Designing a minibinder against a HAD family hydrolase

How does a small protein grip a surface that mixes hydrocarbon with polar and charged groups? The site on this target, a HAD family hydrolase, sets prolines and aliphatic side chains among histidines, serine, glutamine and arginine, spread over helices and loops. A 90-residue minibinder faces it with a set of beta strands. Every structure and binding effect described here is predicted by computation, not measured.

Target sequence: MKEQPMPPTFLFDLDGLLIDSEPIWDAAKREVFGPLGLHLTTEMQAATRGLRQRDMVAYWFERATLQADPDDVEQQIVAAVCRGLAGVALKPGAEHAVAACARASRAMAVVSSSPESVIRHALASTGLDRSFDAVFSAEDDEHGKPHPGAYLRAAAALGASPDECIVFEDSLNGVLAGVSAQMTVVAVPEAADRCDPRFAIATLVLESLKDLDTSVLGA

Starting binder sequence: MSKRVKKGDYEVEVTDDGEVRVYDEDGEVVYTASFEDNPVKASEGFAFFLVTFEKDGKEFHVLVNLDLDNPDPDDPLSNAYIKVVITDLN

Computed backbone of the complex, before any changes:
Amino acid sequence: MKEQPMPPTFLFDLDGLLIDSEPIWDAAKREVFGPLGLHLTTEMQAATRGLRQRDMVAYWFERATLQADPDDVEQQIVAAVCRGLAGVALKPGAEHAVAACARASRAMAVVSSSPESVIRHALASTGLDRSFDAVFSAEDDEHGKPHPGAYLRAAAALGASPDECIVFEDSLNGVLAGVSAQMTVVAVPEAADRCDPRFAIATLVLESLKDLDTSVLGA
Amino acid sequence: MSKRVKKGDYEVEVTDDGEVRVYDEDGEVVYTASFEDNPVKASEGFAFFLVTFEKDGKEFHVLVNLDLDNPDPDDPLSNAYIKVVITDLN
Repeated sequence: MKEQPMPPTFLFDLDGLLIDSEPIWDAAKREVFGPLGLHLTTEMQAATRGLRQRDMVAYWFERATLQADPDDVEQQIVAAVCRGLAGVALKPGAEHAVAACARASRAMAVVSSSPESVIRHALASTGLDRSFDAVFSAEDDEHGKPHPGAYLRAAAALGASPDECIVFEDSLNGVLAGVSAQMTVVAVPEAADRCDPRFAIATLVLESLKDLDTSVLGA
Repeated sequence: MSKRVKKGDYEVEVTDDGEVRVYDEDGEVVYTASFEDNPVKASEGFAFFLVTFEKDGKEFHVLVNLDLDNPDPDDPLSNAYIKVVITDLN
């Protein structure tokens, strides 16, 4: 008698994957960095997409001469994002994908570079707060994305091996984190990044979560 | 020292001096690259190299990553992870 495969553990990124929050983050970064003399272009914003706040701030302090305390810059950006999240919209297909995965899952979690308070606020604001068994913030992890640690920690906490996990990501850094964790990765790149050939390193690339068919994931 | 991974008819080798080599099924080298040509995209404690190239109507993607927190000084590739994806272009 063959043992049936275990149902998957689904690990969802948040920003740019489930919620349309990247414009809010981009605006917050421009608001705080602009007065310091750093004028972020779209290409510059893409370079740090998927990094946790602390790593994104460090990235720019290493590449620009900024007369500010990095911790204060981080706090100001988070505060500006929190003000913008009250009206944040779901990404197209997010409800469809979450519902479809929930029916096929052993466990459902959010794994995000954002602070846990931001994650929980965004989930509550969009009606997804009861759709997940757990929330994992990389805020206090030793290393953020593209390091695989957050995904590996989430899998361990949920009692899943990496080959039982399916990751949903919109950023190259997040895709690299999931691939480096040796998990199945479904990439749903932001429109600005869609033509980057490096997303082919993912297991599957979708234009939108509307296109998700969980049967092709072996669920 | 080197680490090798097979994918389909191809074998990918990563050397400890920072080279990537791709061999076809006859053992011929069909591609080489160095980490210098594709700068590491890293958070602290973690380094990786991602190269994309075309050969024989296929697109190759080679990811190499190294855990810098726990290196083995006698074998720096012991913690290396190599992922290869090959897609047809037509």

Residues numbered up to 90 below belong to the binder, and those above 140 to the target. Initially, the binder's Phe46 and Phe48 meet the target loop from Pro146 to Pro148, Leu63 lies against helical Leu176, Val179 and Ile201, and Leu50 and His61 face the helix around Arg198. Each round modifies the parent, meaning the best design so far.

Q: Round 1 puts arginine in place of Phe46, lysine in place of Leu63 and glutamate in place of Asp69. What happens?

A: Predicted binding is greatly reduced, and the parent stays. In the parent, Phe46 rests on His147 and Pro148, Leu63 sits among aliphatic groups, and Asp69 hydrogen-bonds to His143 near the like-charged Glu142. The variant cannot be placed reliably, so its contacts are unknown. Burying new charges is a plausible cost, though no single substitution can be blamed.

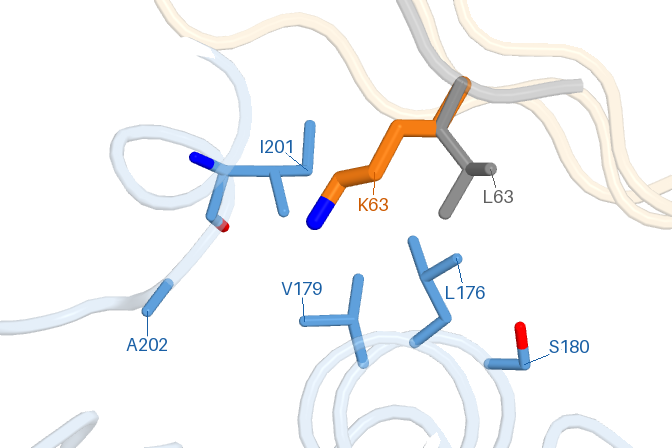
Lysine in place of Leu63, overlaid on the parent's pose near Leu176, Val179 and Ile201, with the old side chain gray, the new orange and target residues blue. Here and below, any dashes link polar atoms that lie close in one sampled model; only those that persist from model to model count as bonds in the text.

Q: What comes of alanine in place of Ser43, leucine in place of Phe48 and phenylalanine in place of His61 in round 2?

A: Predicted binding is improved, and all three carry forward. Phe61 gives up histidine's hydrogen bond to the Pro197 backbone but adds Arg198 to its contacts with Pro197 and Ala200. Leu48 still meets Pro146 and Leu176, while Ala43 only grazes His143. Elsewhere, Asn65 loses its hydrogen bond to Ser180. Better nonpolar packing may outweigh the lost bonds, but the credit cannot be divided.

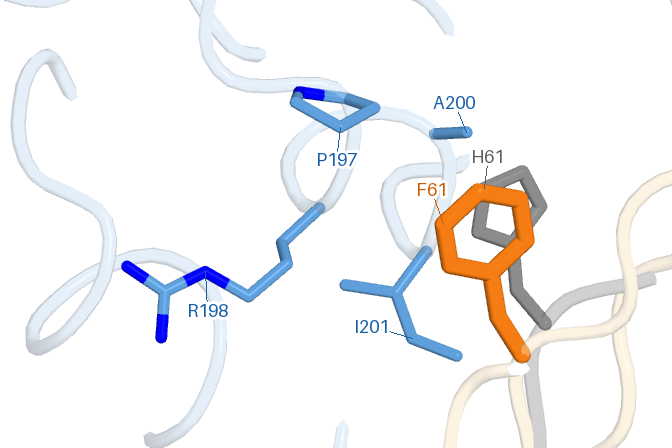
Phenylalanine in place of His61, beside Pro197, Arg198, Ala200 and Ile201.

Q: How does methionine in place of Lys41 fare in round 3?

A: The variant is predicted to bind more tightly and becomes the parent. Lysine touches only Pro146, whereas methionine also lies against His143 and His147. A flexible, uncharged chain can probably settle along these rings without the cost of pulling water away from a charge. Ala43 also closes up on His143.

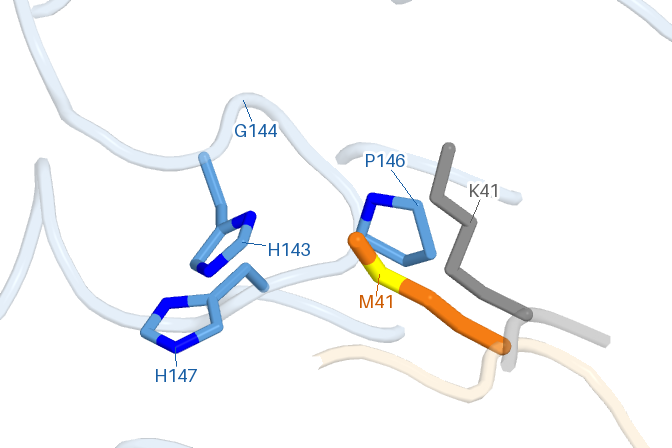
Methionine in place of Lys41, beside His143, Pro146 and His147.

Q: Round 4 combines leucine in place of Phe61, glutamate in place of Tyr81 and serine in place of Thr87. What follows?

A: The variant underperforms badly in silico and is dropped. Leu61 loses Pro197 and picks up Ile201, Glu81 hydrogen-bonds to Gln182 but leaves Val179, and Ser87 gives up a faint touch on Ala200. Removing two aromatic rings may cost more than the new contacts repay, although their effects are not separated.

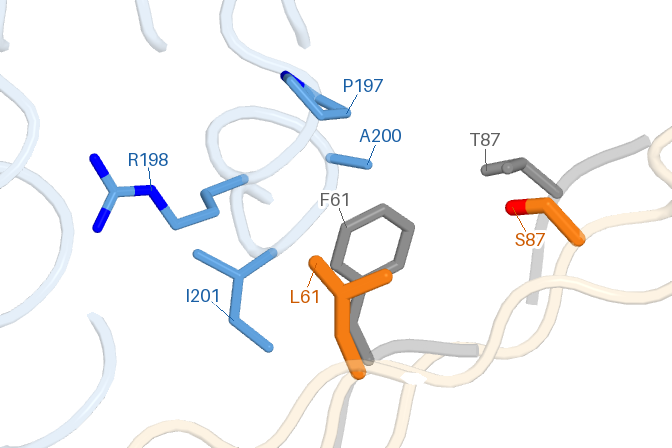
Leucine in place of Phe61 and serine in place of Thr87, near Pro197, Arg198, Ala200 and Ile201.

Q: What does isoleucine in place of Val40 do in round 5?

A: Predicted binding is essentially unchanged, so valine stays. Valine touches Pro146 and Leu176, and isoleucine keeps only Leu176, which Leu48 now also reaches. The extra carbon seems to redistribute the packing without adding to it.

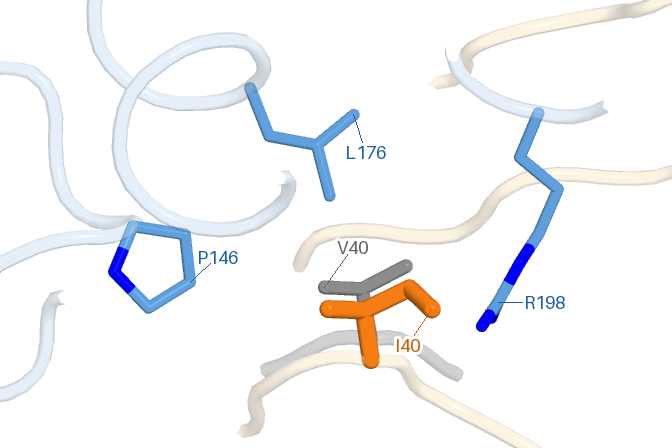
Isoleucine in place of Val40, near Pro146, Leu176 and Arg198.

Q: And alanine in place of Leu50, in round 6?

A: Predicted binding is sharply reduced, and leucine is retained. Leu50 lies against Arg198, while alanine makes no lasting contact with the target. Val40 also comes away from Pro146 and Leu176. Arginine offers a hydrocarbon stem as well as a charge, and covering it may help seat the neighboring strand.

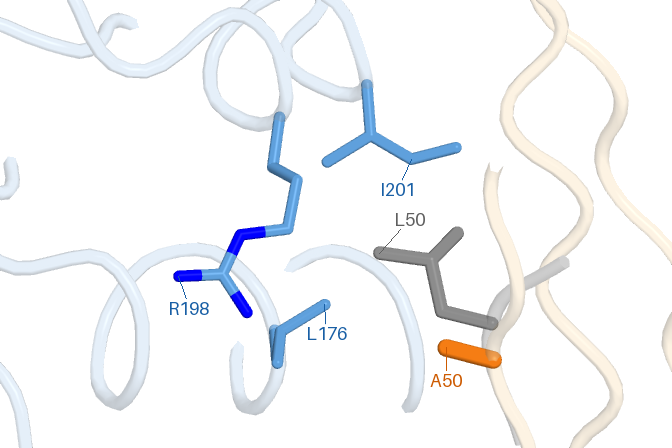
Alanine in place of Leu50, near Leu176, Arg198 and Ile201.

Q: Round 7 puts phenylalanine in place of Leu48, restoring the starting residue. How does it compare?

A: This variant is predicted to bind much more weakly and is set aside. The ring keeps Pro146 and adds Ser180, and Asn65 regains its bond to Ser180. However, Val40 loses Pro146 and Leu176, and Met41 loses His143. The rigid ring may gain its contact at its neighbors' expense.

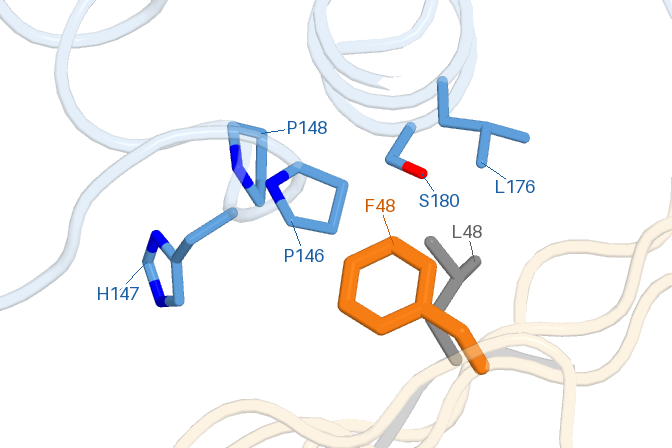
Phenylalanine in place of Leu48, near Pro146, Leu176 and Ser180.

Q: What results in round 8 from leucine in place of Met41, glutamine in place of Ala43 and isoleucine in place of Leu50?

A: Predicted binding falls steeply, and none is kept. Leu41 holds Pro146 but misses both histidines that methionine reaches. Gln43 merely skims the loop from His143 to Pro146, where alanine rests on His143, and Ile50 adds Ile201 to Arg198. A looser fit along the loop is a reasonable explanation, but any of the three could contribute.

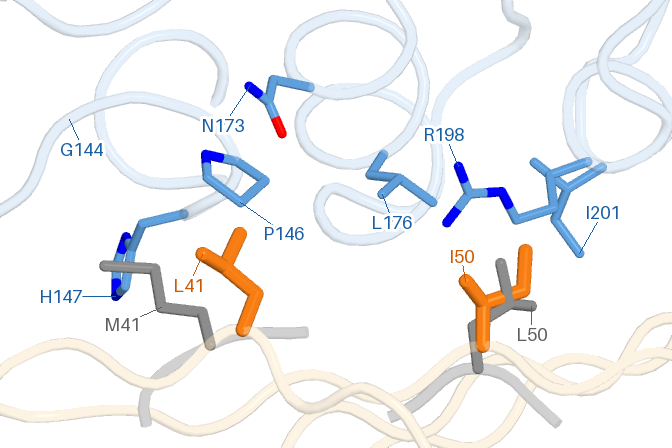
Leucine in place of Met41 and isoleucine in place of Leu50, near Pro146, His147, Arg198 and Ile201.

Q: What is the effect of leucine in place of Phe46 in round 9?

A: The variant underperforms in silico, so Phe46 remains. Phenylalanine spans His147 and Pro148, but leucine reaches only His147, and Met41 slips off His143. Being hydrophobic is apparently not enough here, perhaps because a flat aromatic face suits the proline ring better.

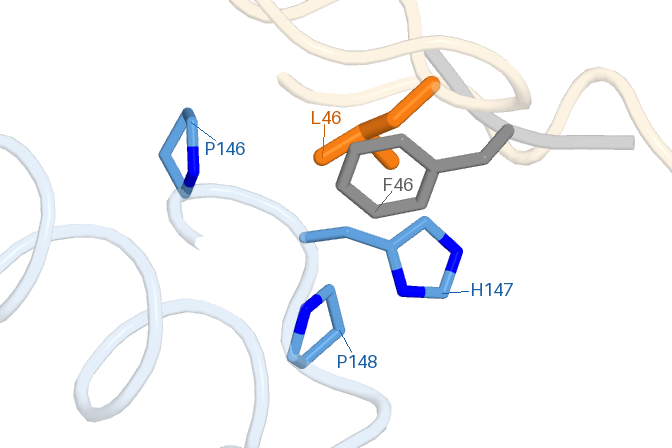
Leucine in place of Phe46, beside Pro146, His147 and Pro148.

Q: Round 10 tries methionine in place of Leu48. What happens?

A: The variant outperforms the parent in silico and replaces it. Methionine bridges Pro146 and Leu176, where the parent's leucine meets only Pro146. Leu63 regains Leu176, Asn65 bonds to Ser180 again and Tyr81 returns to Ser180, although Leu63 leaves Ile201 and Tyr81 leaves Val179. An unbranched, flexible chain plausibly supplies reach without phenylalanine's rigid bulk.

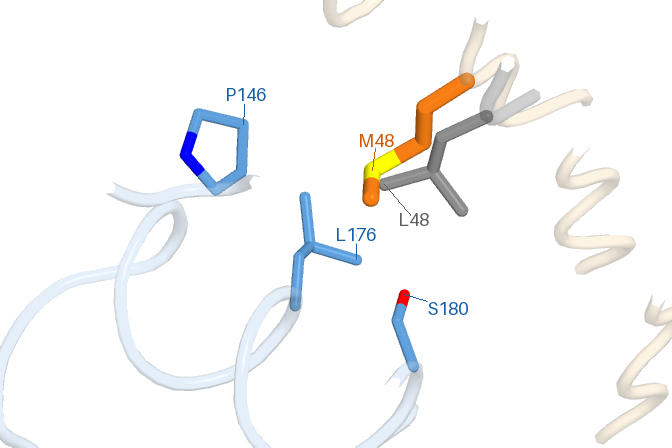
Methionine in place of Leu48, near Pro146, Leu176 and Ser180.

Q: How does tyrosine in place of Phe46 do in round 11?

A: Predicted binding holds about level, and the parent is kept. Tyrosine covers His147 and Pro148 as phenylalanine does, suggesting that the shared ring does the work and the hydroxyl is simply tolerated.

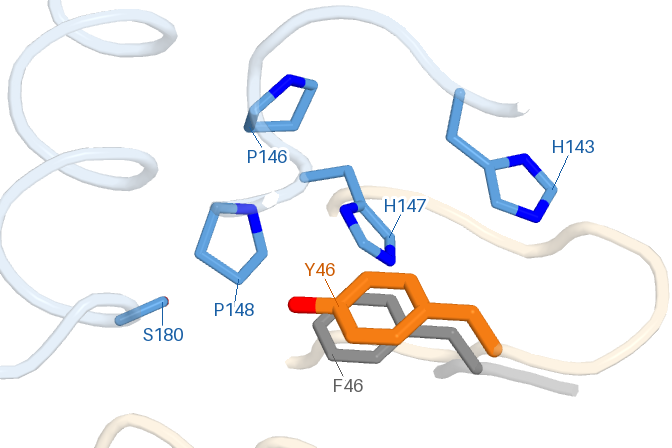
Tyrosine in place of Phe46, near His143, His147 and Pro148.

Q: Round 12 brings alanine in place of Thr52, leucine in place of Tyr81 and glutamate in place of Lys83. What is the outcome?

A: Much weaker binding is predicted, and all three are discarded. Ala52 loses threonine's light touch on Arg198, and Leu81 has no stable partner where tyrosine meets Ser180 and Gln182. Glu83 trades lysine's packing against Val179 for a hydrogen bond to Gln182. As in round 4, a new bond to Gln182 appears not to make up for lost packing.

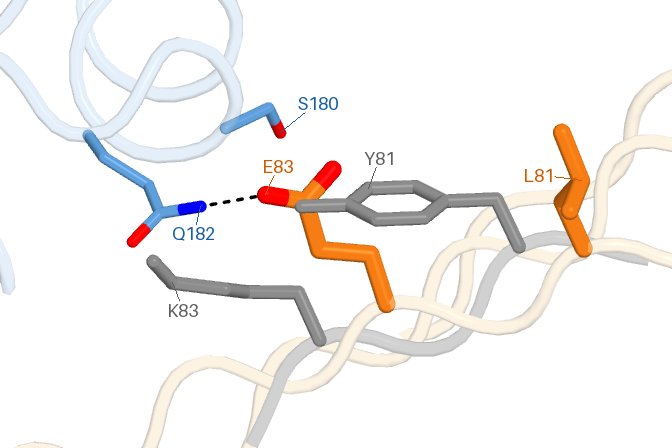
Leucine in place of Tyr81 and glutamate in place of Lys83, near Ser180 and Gln182, with the parent overlaid on the variant's pose.

Q: What about glutamate in place of Phe61 in round 13?

A: Predicted binding is greatly reduced, so phenylalanine stays. Glutamate still touches Arg198 but loses Pro197 and Ala200, and no salt bridge appears despite the opposite charges. Farther away, Glu44 loses its backbone hydrogen bond to His143, and Tyr81 leaves Ser180 and Gln182. This patch seems to suit broad nonpolar cover better than a carboxylate.

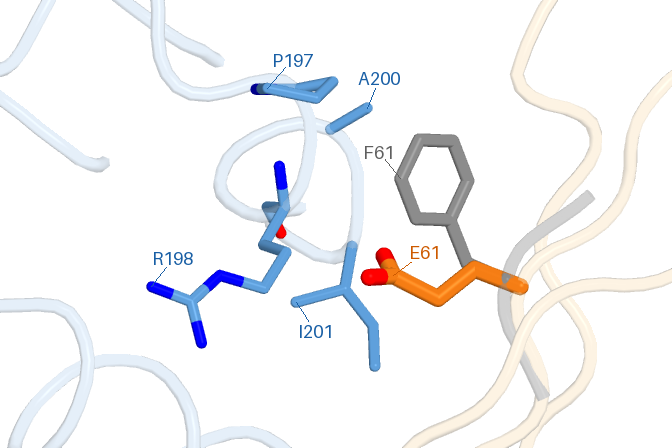
Glutamate in place of Phe61, beside Pro197, Arg198, Ala200 and Ile201.

Q: Round 14 puts lysine in place of Tyr81. How does that fare?

A: It falls far short of the parent in silico and is not kept. Tyrosine's contacts with Ser180 and Gln182 vanish, and lysine finds no steady replacement. Phe46 loses Pro148, Met48 loses Leu176 and the Glu44 backbone bond breaks, while contacts form at Ala200 and Ile201. This suggests that the tyrosine helps set the angle of the whole binder.

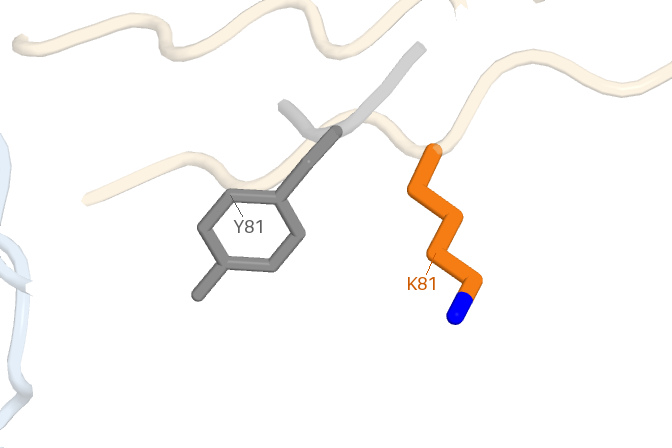
Lysine in place of Tyr81, with the parent overlaid on the variant's pose and no target residue near enough to draw.

Q: What does valine in place of Phe46 yield in round 15?

A: The variant is predicted to bind more weakly, and the parent stands. Like leucine, valine keeps His147 and loses Pro148, probably because it is too short to span both. Met48 also parts from Leu176.

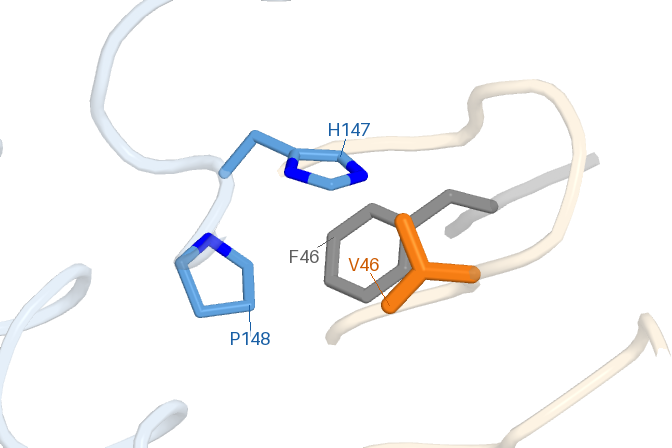
Valine in place of Phe46, beside His147 and Pro148.

Q: Round 16 sets valine in place of Glu44. What follows?

A: Predicted binding is practically unchanged, and glutamate is retained. Either residue in this binder loop makes the backbone hydrogen bond to His143, which would explain why such different side chains serve about equally.

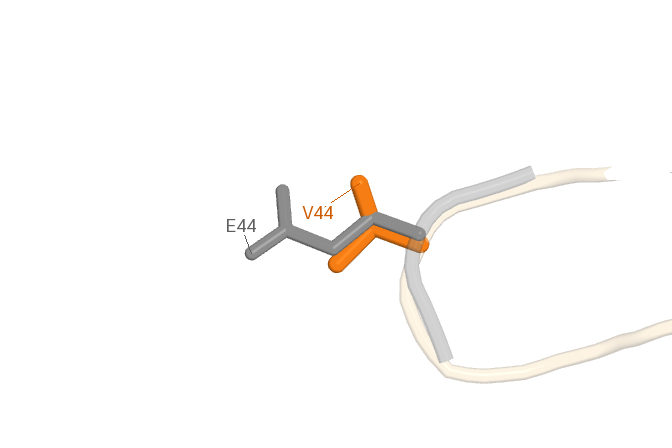
Valine in place of Glu44, with no target residue near enough to draw.

Q: How does histidine in place of Phe46 compare in round 17?

A: Predicted binding is reduced, and the substitution is dropped. Histidine touches His147 and Pro148 just as phenylalanine does, so the contacts do not explain the difference. Its smaller, more polar ring may gain less from being buried.

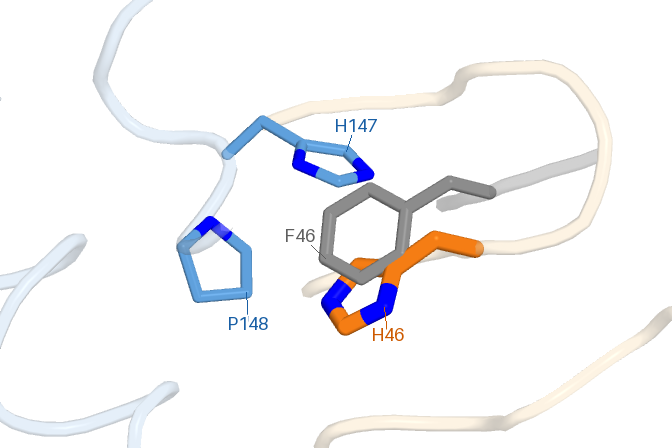
Histidine in place of Phe46, beside His147 and Pro148.

Q: What happens with alanine in place of Phe46 in round 18?

A: The variant underperforms in silico, leaving the parent in place. Alanine only brushes His147 and misses Pro148, and Met41 loses His143. A methyl group presumably leaves bare much of what the ring covers.

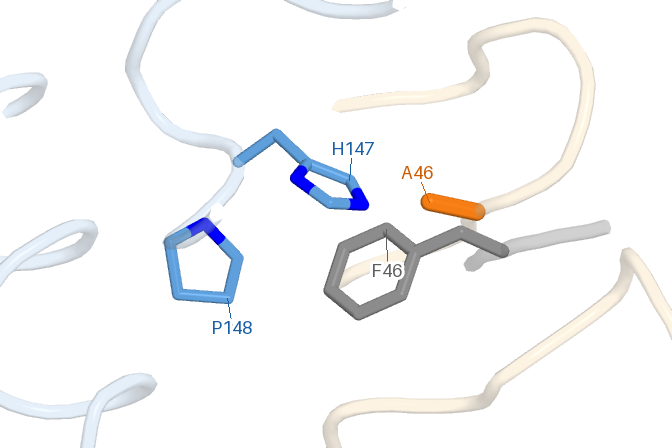
Alanine in place of Phe46, beside His147 and Pro148.

The best design overall comes from round 10 and is predicted to bind far more tightly than the start, with a confidently modelled interface. It carries methionine in place of Lys41, alanine in place of Ser43, methionine in place of Phe48 and phenylalanine in place of His61.

Final binder sequence: MSKRVKKGDYEVEVTDDGEVRVYDEDGEVVYTASFEDNPVMAAEGFAMFLVTFEKDGKEFFVLVNLDLDNPDPDDPLSNAYIKVVITDLN

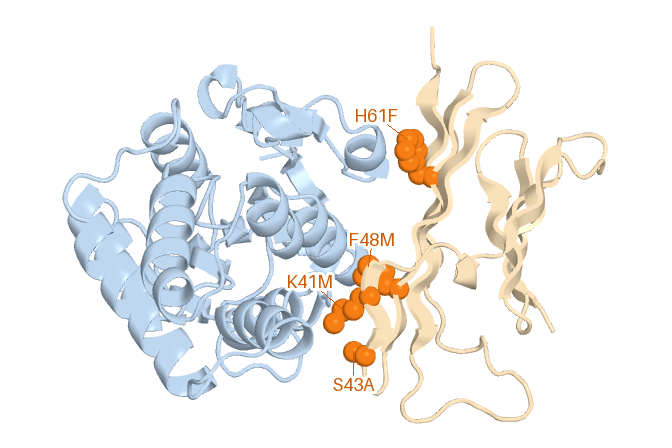
The final complex, with the target pale blue, the binder pale orange and side chains that differ from the start as orange spheres.

For this target, the predictions favor largely nonpolar side chains shaped to each patch. Along the target loop, they favor methionine at binder position 41, across His143, Pro146 and His147, and a six-membered aromatic ring at 46, against His147 and Pro148. At 48, flexible methionine between Pro146 and Leu176 does better than leucine, which does better than phenylalanine. On and beside the helices, they favor Leu50 against Arg198, Phe61 over Pro197, Arg198 and Ala200, and Tyr81 against Ser180 and Gln182. Ala43 and Leu63 also sit in the interface, though neither is varied alone. Position 40 accepts valine or isoleucine, and position 44 glutamate or valine.

The predictions argue against aliphatic residues or histidine at 46, phenylalanine at 48, trimming 50 to alanine, glutamate at 61 and lysine at 41 or 81. They also caution against giving up packing for a hydrogen bond or a nearby opposite charge, since even the polar residues of this site appear to serve mainly as surfaces to pack against.